A minibinder against a Planctomycetota DUF1579 domain-containing protein

The site on this DUF1579 domain-containing protein from Planctomycetota posed a problem of mixed chemistry. Tryptophan, leucine and proline side chains lay among acidic and basic groups on strands and loops, so a helical binder had to cover nonpolar surface while accommodating charges of both signs. All structures and outcomes described here came from computation, and none was measured in an assay.

Target sequence, possibly a single domain of the protein: MNAVADLTDLVGEWAGPNRLWLTPDSPVRESQTTASVSMAAEGRFCVVRYTWAEAGKPQEGLLVVGRPAPRDDVDAVWVDSWHMGDKFLLCRSEPPDGAIVSLRGSYAAPPGPDWGWRIVLKREVADAFRMLMYNVTPDGEEALAVEASYTRRT

Starting binder, 70 residues: MSRKFSKKEKKILKEIAVEIFDELKEEMEPGELQAKAIKVVMEIDKLPEAEEDSEDRESLREYVKELFRQ

The binder faced the site with two helices and the loop between them. Each mutant was built on the baseline, meaning the best design up to that point, and compared with it. Every edit was made in the binder.

Mutant 1. Glutamate 29 to aspartate, in the loop, was combined with glutamine 34 to methionine, in helix 2. Glu29 had no stable contact, while Gln34 hydrogen-bonded to the backbone of target Leu22. The computed result was much tighter binding, and the pair entered the baseline. Asp29 formed a salt bridge with target Lys87, Met34 lay against target Leu22 and Trp82, and binder Ala35 gained contact with target Trp115. Both charge pairing and nonpolar burial may have helped, but their shares could not be separated.

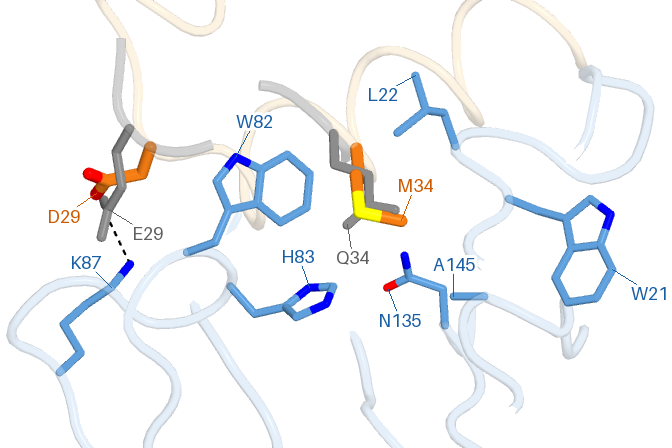
Glutamate 29 to aspartate and glutamine 34 to methionine near target Leu22, Trp82 and Lys87, with old side chains gray, new ones orange and target residues blue. Throughout, dashed lines are the polar contacts of just the one model drawn; the text follows the consensus of the predictions, so the two can differ.

Mutant 2. Glutamate 32 to isoleucine changed a helix 2 residue that only grazed target Lys87, Ala108 and Pro110. Predicted binding rose relative to the baseline, and the edit was kept. Ile32 rested on target Ala109. A nonpolar side chain probably suited this alanine- and proline-rich loop better than a carboxylate with no firm partner.

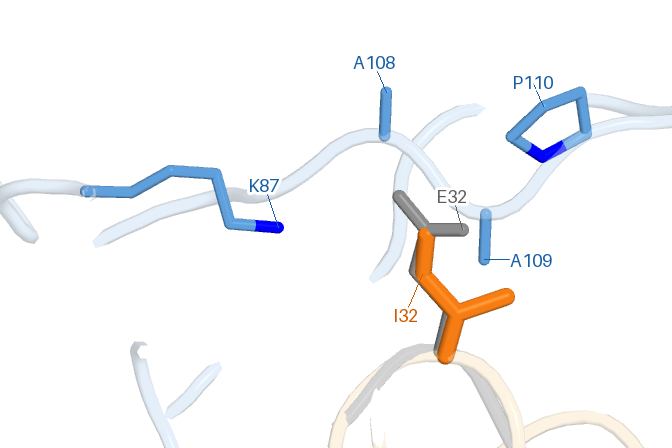
Glutamate 32 to isoleucine, with target Lys87, Ala108, Ala109 and Pro110.

Mutant 3. Phenylalanine 21 to methionine replaced a helix 1 ring that lay against target Leu22 and Trp82. The mutant was predicted to bind far worse and was set aside. Met21 retained Leu22 but lost Trp82, and contacts gained by binder Ile38 and Lys39 did not compensate. The flexible chain was presumably a poor substitute for a flat ring spanning both target residues.

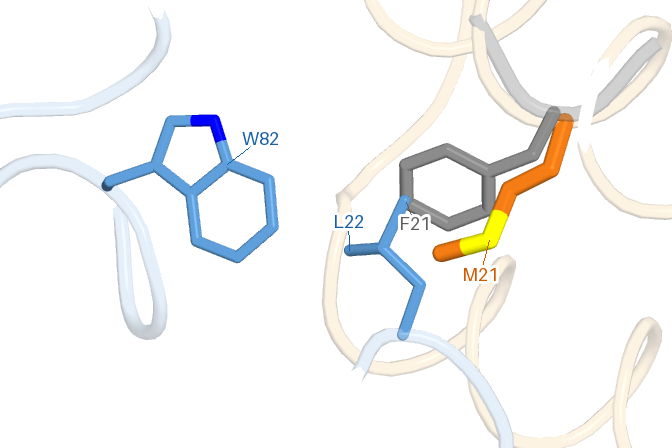
Phenylalanine 21 to methionine, with target Leu22 and Trp82.

Mutant 4. Alanine 35 to glutamate altered a helix 2 position nestled against target Tyr107 and Trp115. On this prediction, the edit would make binding much weaker, so alanine stayed. Glu35 touched target Tyr107 and Ala109 but not Trp115, and binder Lys39 lost its hydrogen bond to the backbone of target Pro111. A larger, charged group was probably costly to accommodate on this aromatic surface.

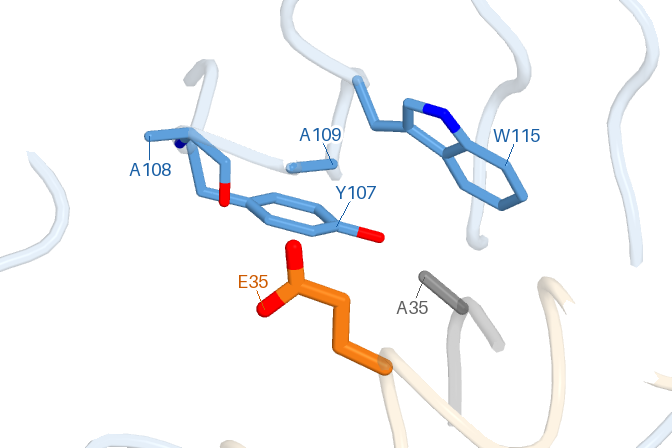
Alanine 35 to glutamate, with target Tyr107, Ala109 and Trp115.

Mutant 5. Lysine 25 to arginine exchanged a helix 1 residue that formed a salt bridge with target Glu54 while lying near the like charge of target Arg29. According to the model, the edit likely diminished binding, and it was not retained. Arg25 kept both relationships, although the bond from binder Lys39 to target Pro111 disappeared. The local contacts offered no clear explanation.

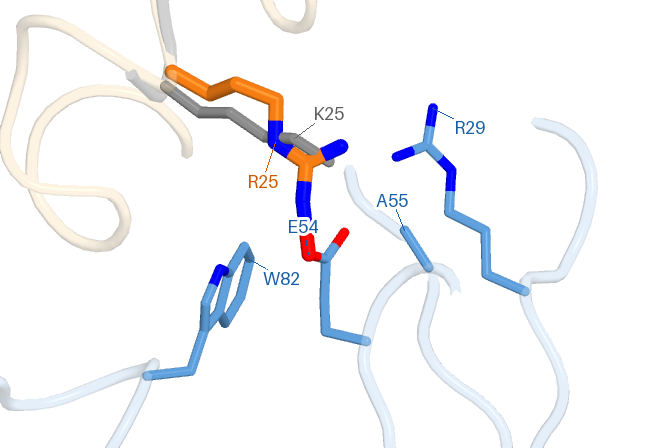
Lysine 25 to arginine, with target Arg29 and Glu54.

Mutant 6. Proline 30 to phenylalanine enlarged a residue at the start of helix 2 that sat on target Trp82. This variant showed a large loss in predicted affinity and was dropped. Phe30 reached target Trp82, His83 and Met84, but the binder shifted. Its Lys25 exchanged the salt bridge to target Glu54 for contact with Trp82, and its Met34 left Trp82. The ring was probably too bulky to fit without displacing its neighbors.

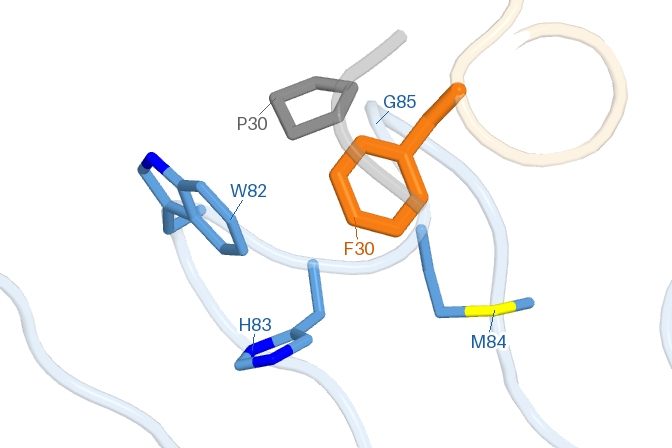
Proline 30 to phenylalanine, with target Trp82, His83 and Met84.

Mutant 7. Proline 30 to valine altered the same contact with target Trp82. Tighter binding was computed, and valine joined the baseline. Val30 still touched Trp82, while binder Ile38 gained target Pro24 and binder Lys39 lost its bond to target Pro111. A compact side chain free of proline's backbone constraint may have let the helix settle more favorably. The result also suggested that the Lys39 bond was dispensable.

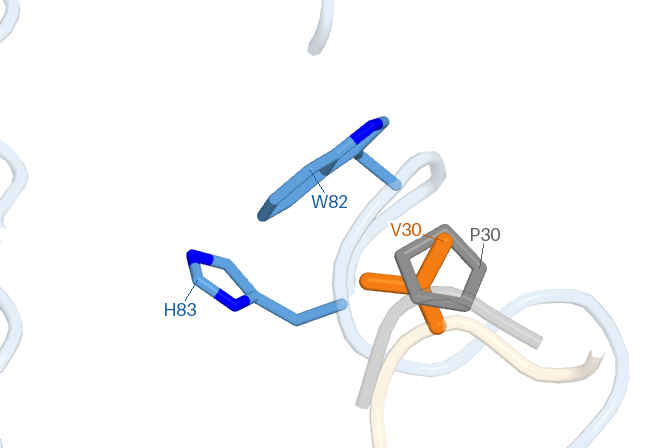
Proline 30 to valine, with target Trp82 and His83.

Mutant 8. Aspartate 29 to glycine removed the loop side chain that paired with target Lys87. Modelled binding fell against the baseline, so aspartate remained. Gly29 made no persistent contact, and binder Ile38 and Met42 lost target Pro24 and Thr137, respectively. This supported a role for the salt bridge, although added loop flexibility could also have contributed.

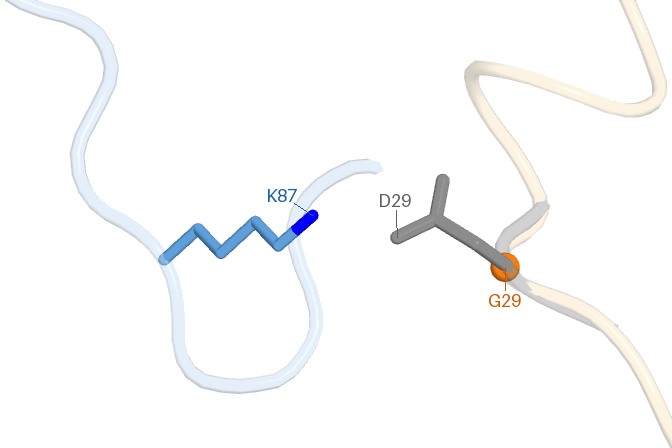
Aspartate 29 to glycine, with target Lys87.

Mutant 9. Alanine 35 to arginine placed a long, basic side chain where a methyl group had met target Tyr107 and Trp115. The mutant was expected to bind worse and was not carried forward. Arg35 kept both aromatic contacts, added target Ala109 and hydrogen-bonded to target Asn135, but binder Met34 came away from target Leu22. Since both glutamate and arginine were disfavored, the position seemed to suit a small, uncharged residue.

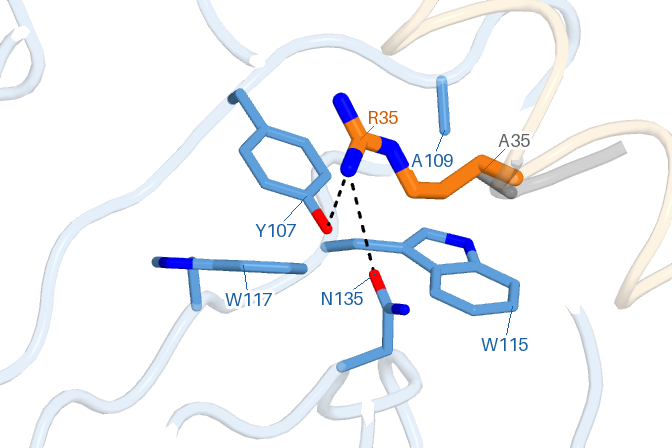
Alanine 35 to arginine, with target Tyr107, Ala109, Trp115 and Asn135.

Mutant 10. Lysine 25 to arginine was paired with methionine 34 to tryptophan. Lys25 lay by target Glu54 and Arg29, and Met34, in this baseline, touched target Leu22 and Trp117. The prediction was for much weaker binding, and neither edit was kept. Arg25 preserved the lysine's contacts. Trp34 spread across target Leu20, Leu22, Trp82, His83, Trp117 and Ala145 and hydrogen-bonded to the Leu22 backbone. However, binder Ala35 lost target Tyr107, and binder Ile38 lost target Thr23 and Pro24. The indole may have pried helix 2 away, though arginine had already been unfavorable alone and tryptophan was not tested separately.

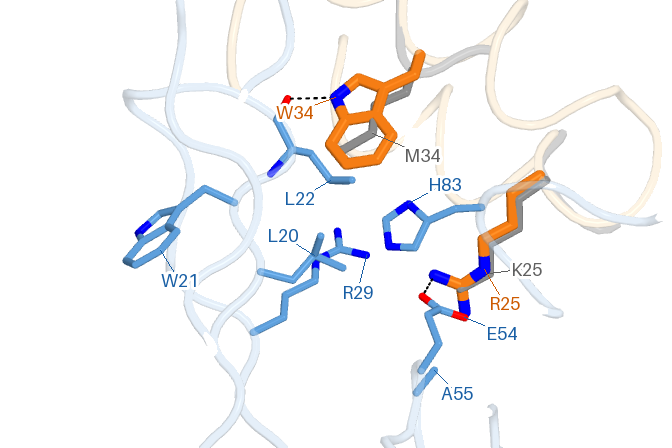
Lysine 25 to arginine and methionine 34 to tryptophan, with target Leu20, Leu22, Arg29, Glu54 and His83.

Mutant 11. Valine 41 to asparagine made a helix 2 contact with target Thr23 polar. From the model's estimate, the edit likely had little effect on binding, and the baseline stood. Asn41 touched and hydrogen-bonded to Thr23, while binder Ala35, Ile38 and Met42 each lost a contact. The new bond may simply have offset that looser packing and the cost of shedding water from the amide.

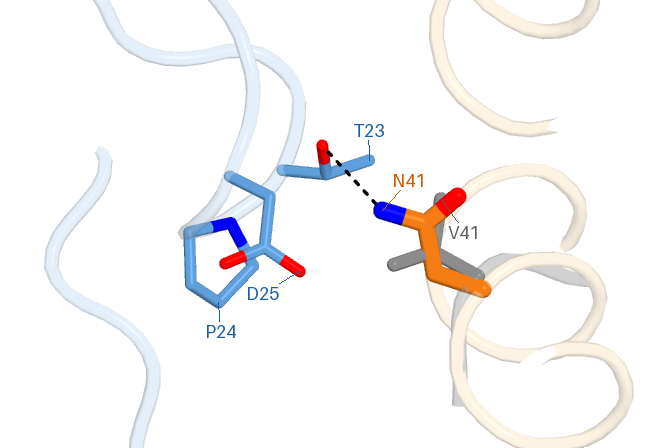
Valine 41 to asparagine, with target Thr23, Pro24 and Asp25.

Mutant 12. Isoleucine 38 to valine shortened a helix 2 side chain that touched target Thr23, Pro24, Trp115 and Asn135. The variant showed essentially no change in computed affinity, and isoleucine was retained. Val38 lost only Asn135, suggesting that the extra carbon added little as long as the other contacts held.

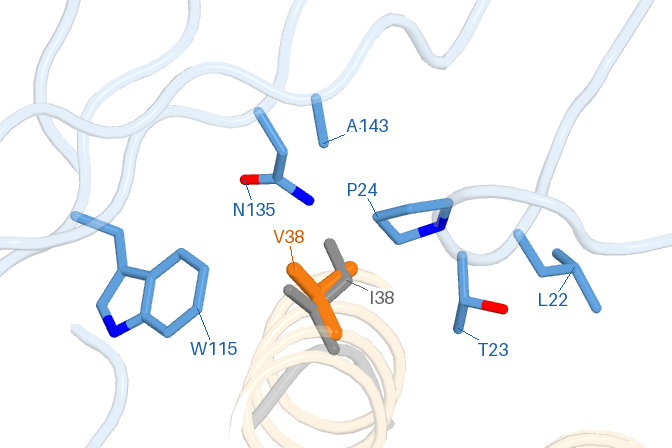
Isoleucine 38 to valine, with target Thr23, Pro24, Trp115 and Asn135.

Mutant 13. Phenylalanine 21 to leucine, in helix 1, was made together with alanine 37 to lysine, in helix 2. Phe21 covered target Leu22 and Trp82, whereas Ala37 only brushed target Thr23. Far weaker binding was computed, and both edits were discarded. The model could not place the binder reliably, so no new contacts could be assigned. Loss of the ring was a plausible cause, given mutant 3, but the lysine could not be excluded.

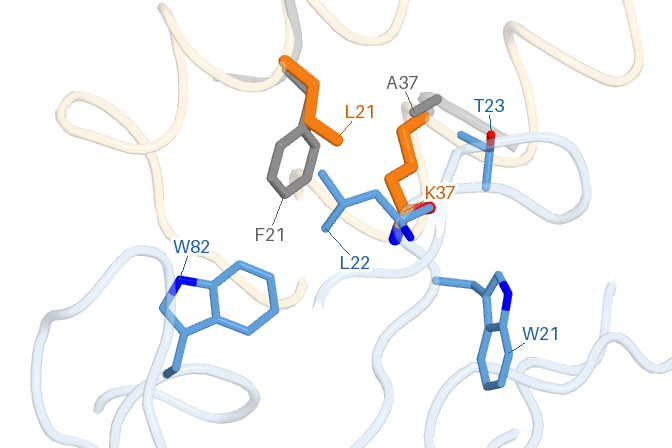
Phenylalanine 21 to leucine and alanine 37 to lysine, with target Leu22, Thr23 and Trp82.

Mutant 14. Valine 41 to alanine trimmed the helix 2 side chain resting on target Thr23. Predicted binding was about level with the baseline, which kept valine. Ala41 still reached Thr23, although binder Ile38 lost target Pro24. Together with the asparagine result, this suggested a position tolerant of modest changes in size and polarity.

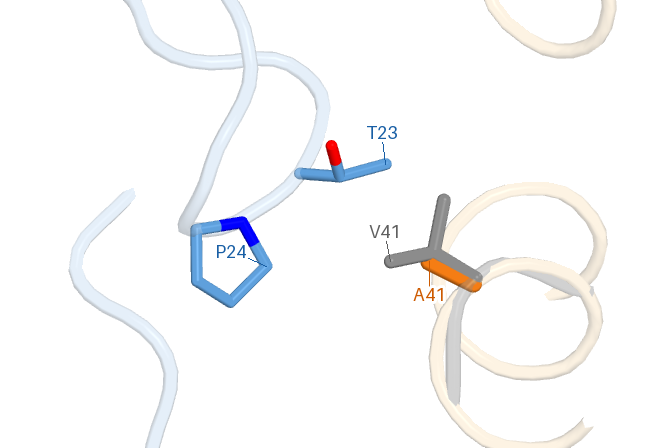
Valine 41 to alanine, with target Thr23 and Pro24.

Mutant 15. Glutamate 26 to aspartate shortened a loop residue that formed a salt bridge with target Lys57. The mutant was modelled to bind much as before and was not adopted. Asp26 scarcely reached Lys57. That ion pair probably contributed little, as is common for salt bridges exposed to water.

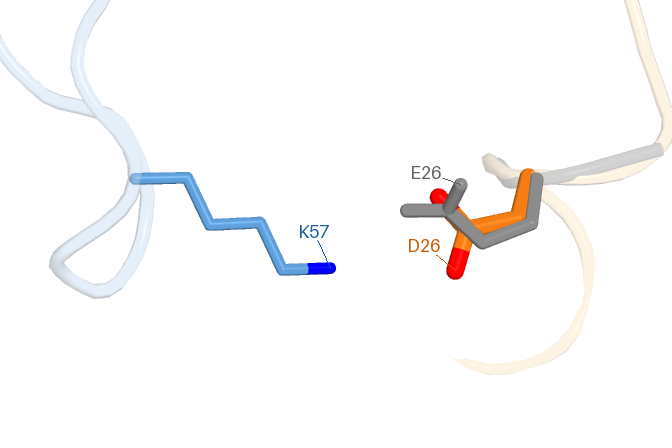
Glutamate 26 to aspartate, with target Lys57.

Mutant 16. Aspartate 22 to asparagine neutralized a helix 1 residue that formed a salt bridge with target Arg29 and lay close to the acidic target Glu54. On this prediction, binding would be weaker, so aspartate was kept. Asn22 held Arg29 through a hydrogen bond only. The lost attraction apparently outweighed any relief of repulsion from Glu54.

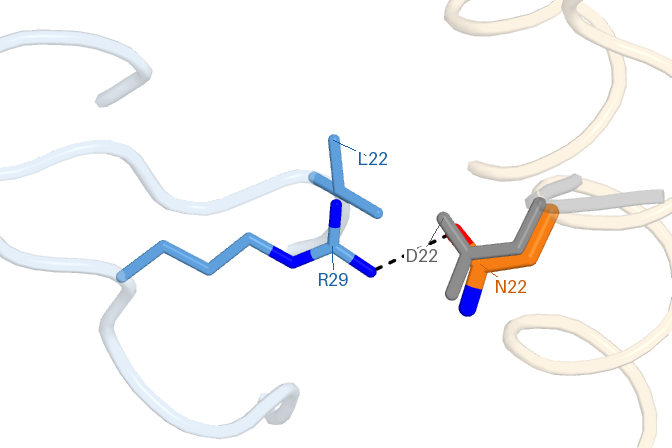
Aspartate 22 to asparagine, with target Leu22 and Arg29.

Mutant 17. Phenylalanine 21 to tryptophan enlarged the helix 1 ring lying on target Leu22 and Trp82. The model indicated that the edit likely diminished binding greatly, and phenylalanine stayed. Trp21 touched the same residues, so the contacts alone did not explain the loss. Considered with the methionine result, it hinted that the site required the particular size and shape of a phenyl ring.

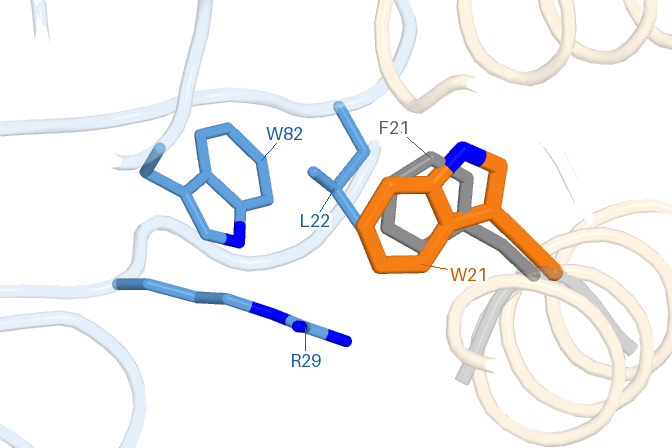
Phenylalanine 21 to tryptophan, with target Leu22, Arg29 and Trp82.

Mutant 18. Lysine 39 to tryptophan replaced a helix 2 residue that by then made only glancing contact with target Pro111 and Trp115. The variant showed no appreciable change in predicted affinity and was not taken up. Trp39 merely skimmed Trp115, so the large ring probably buried too little surface to matter.

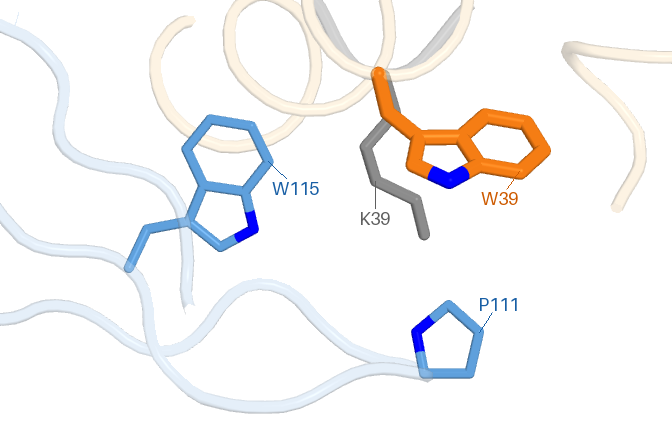
Lysine 39 to tryptophan, with target Pro111 and Trp115.

The best design overall was mutant 7, which carried glutamate 29 to aspartate, proline 30 to valine, glutamate 32 to isoleucine and glutamine 34 to methionine. Its interface was modelled with confidence, and it was predicted to bind far better than the starting design.

Final binder: MSRKFSKKEKKILKEIAVEIFDELKEEMDVGILMAKAIKVVMEIDKLPEAEEDSEDRESLREYVKELFRQ

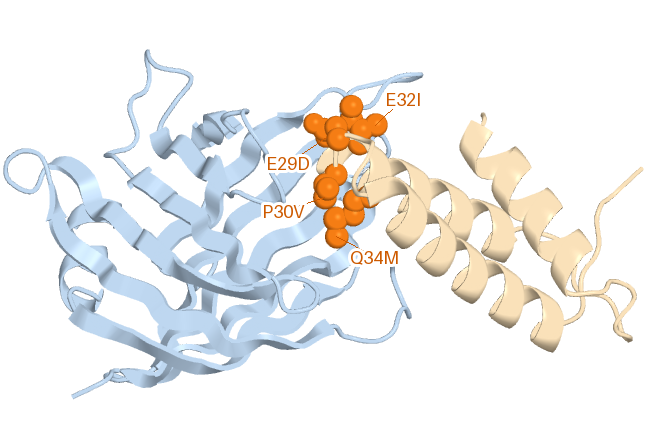
The final complex, with the target pale blue, the binder pale orange and side chains that differ from the start shown as orange spheres.

The predictions favored a closely fitted nonpolar center. On the binder, this meant phenylalanine at 21 against target Leu22 and Trp82, a compact valine at 30 on Trp82, and a small, uncharged residue at 35 against target Tyr107 and Trp115. Isoleucine was preferred to glutamate at 32, and either isoleucine or valine served at 38. Methionine at 34 fitted the same pattern, although its benefit was never isolated.

Around this center, the predictions favored aspartates at binder positions 22 and 29, facing target Arg29 and Lys87, and lysine over arginine at 25, facing target Glu54. Binder positions 26, 39 and 41 tolerated the edits tried. The computed outcomes argued against replacing binder Phe21, removing either of those acidic charges, or adding bulk at 30, 35 and possibly 34, where larger side chains gained contacts of their own at the expense of their neighbors.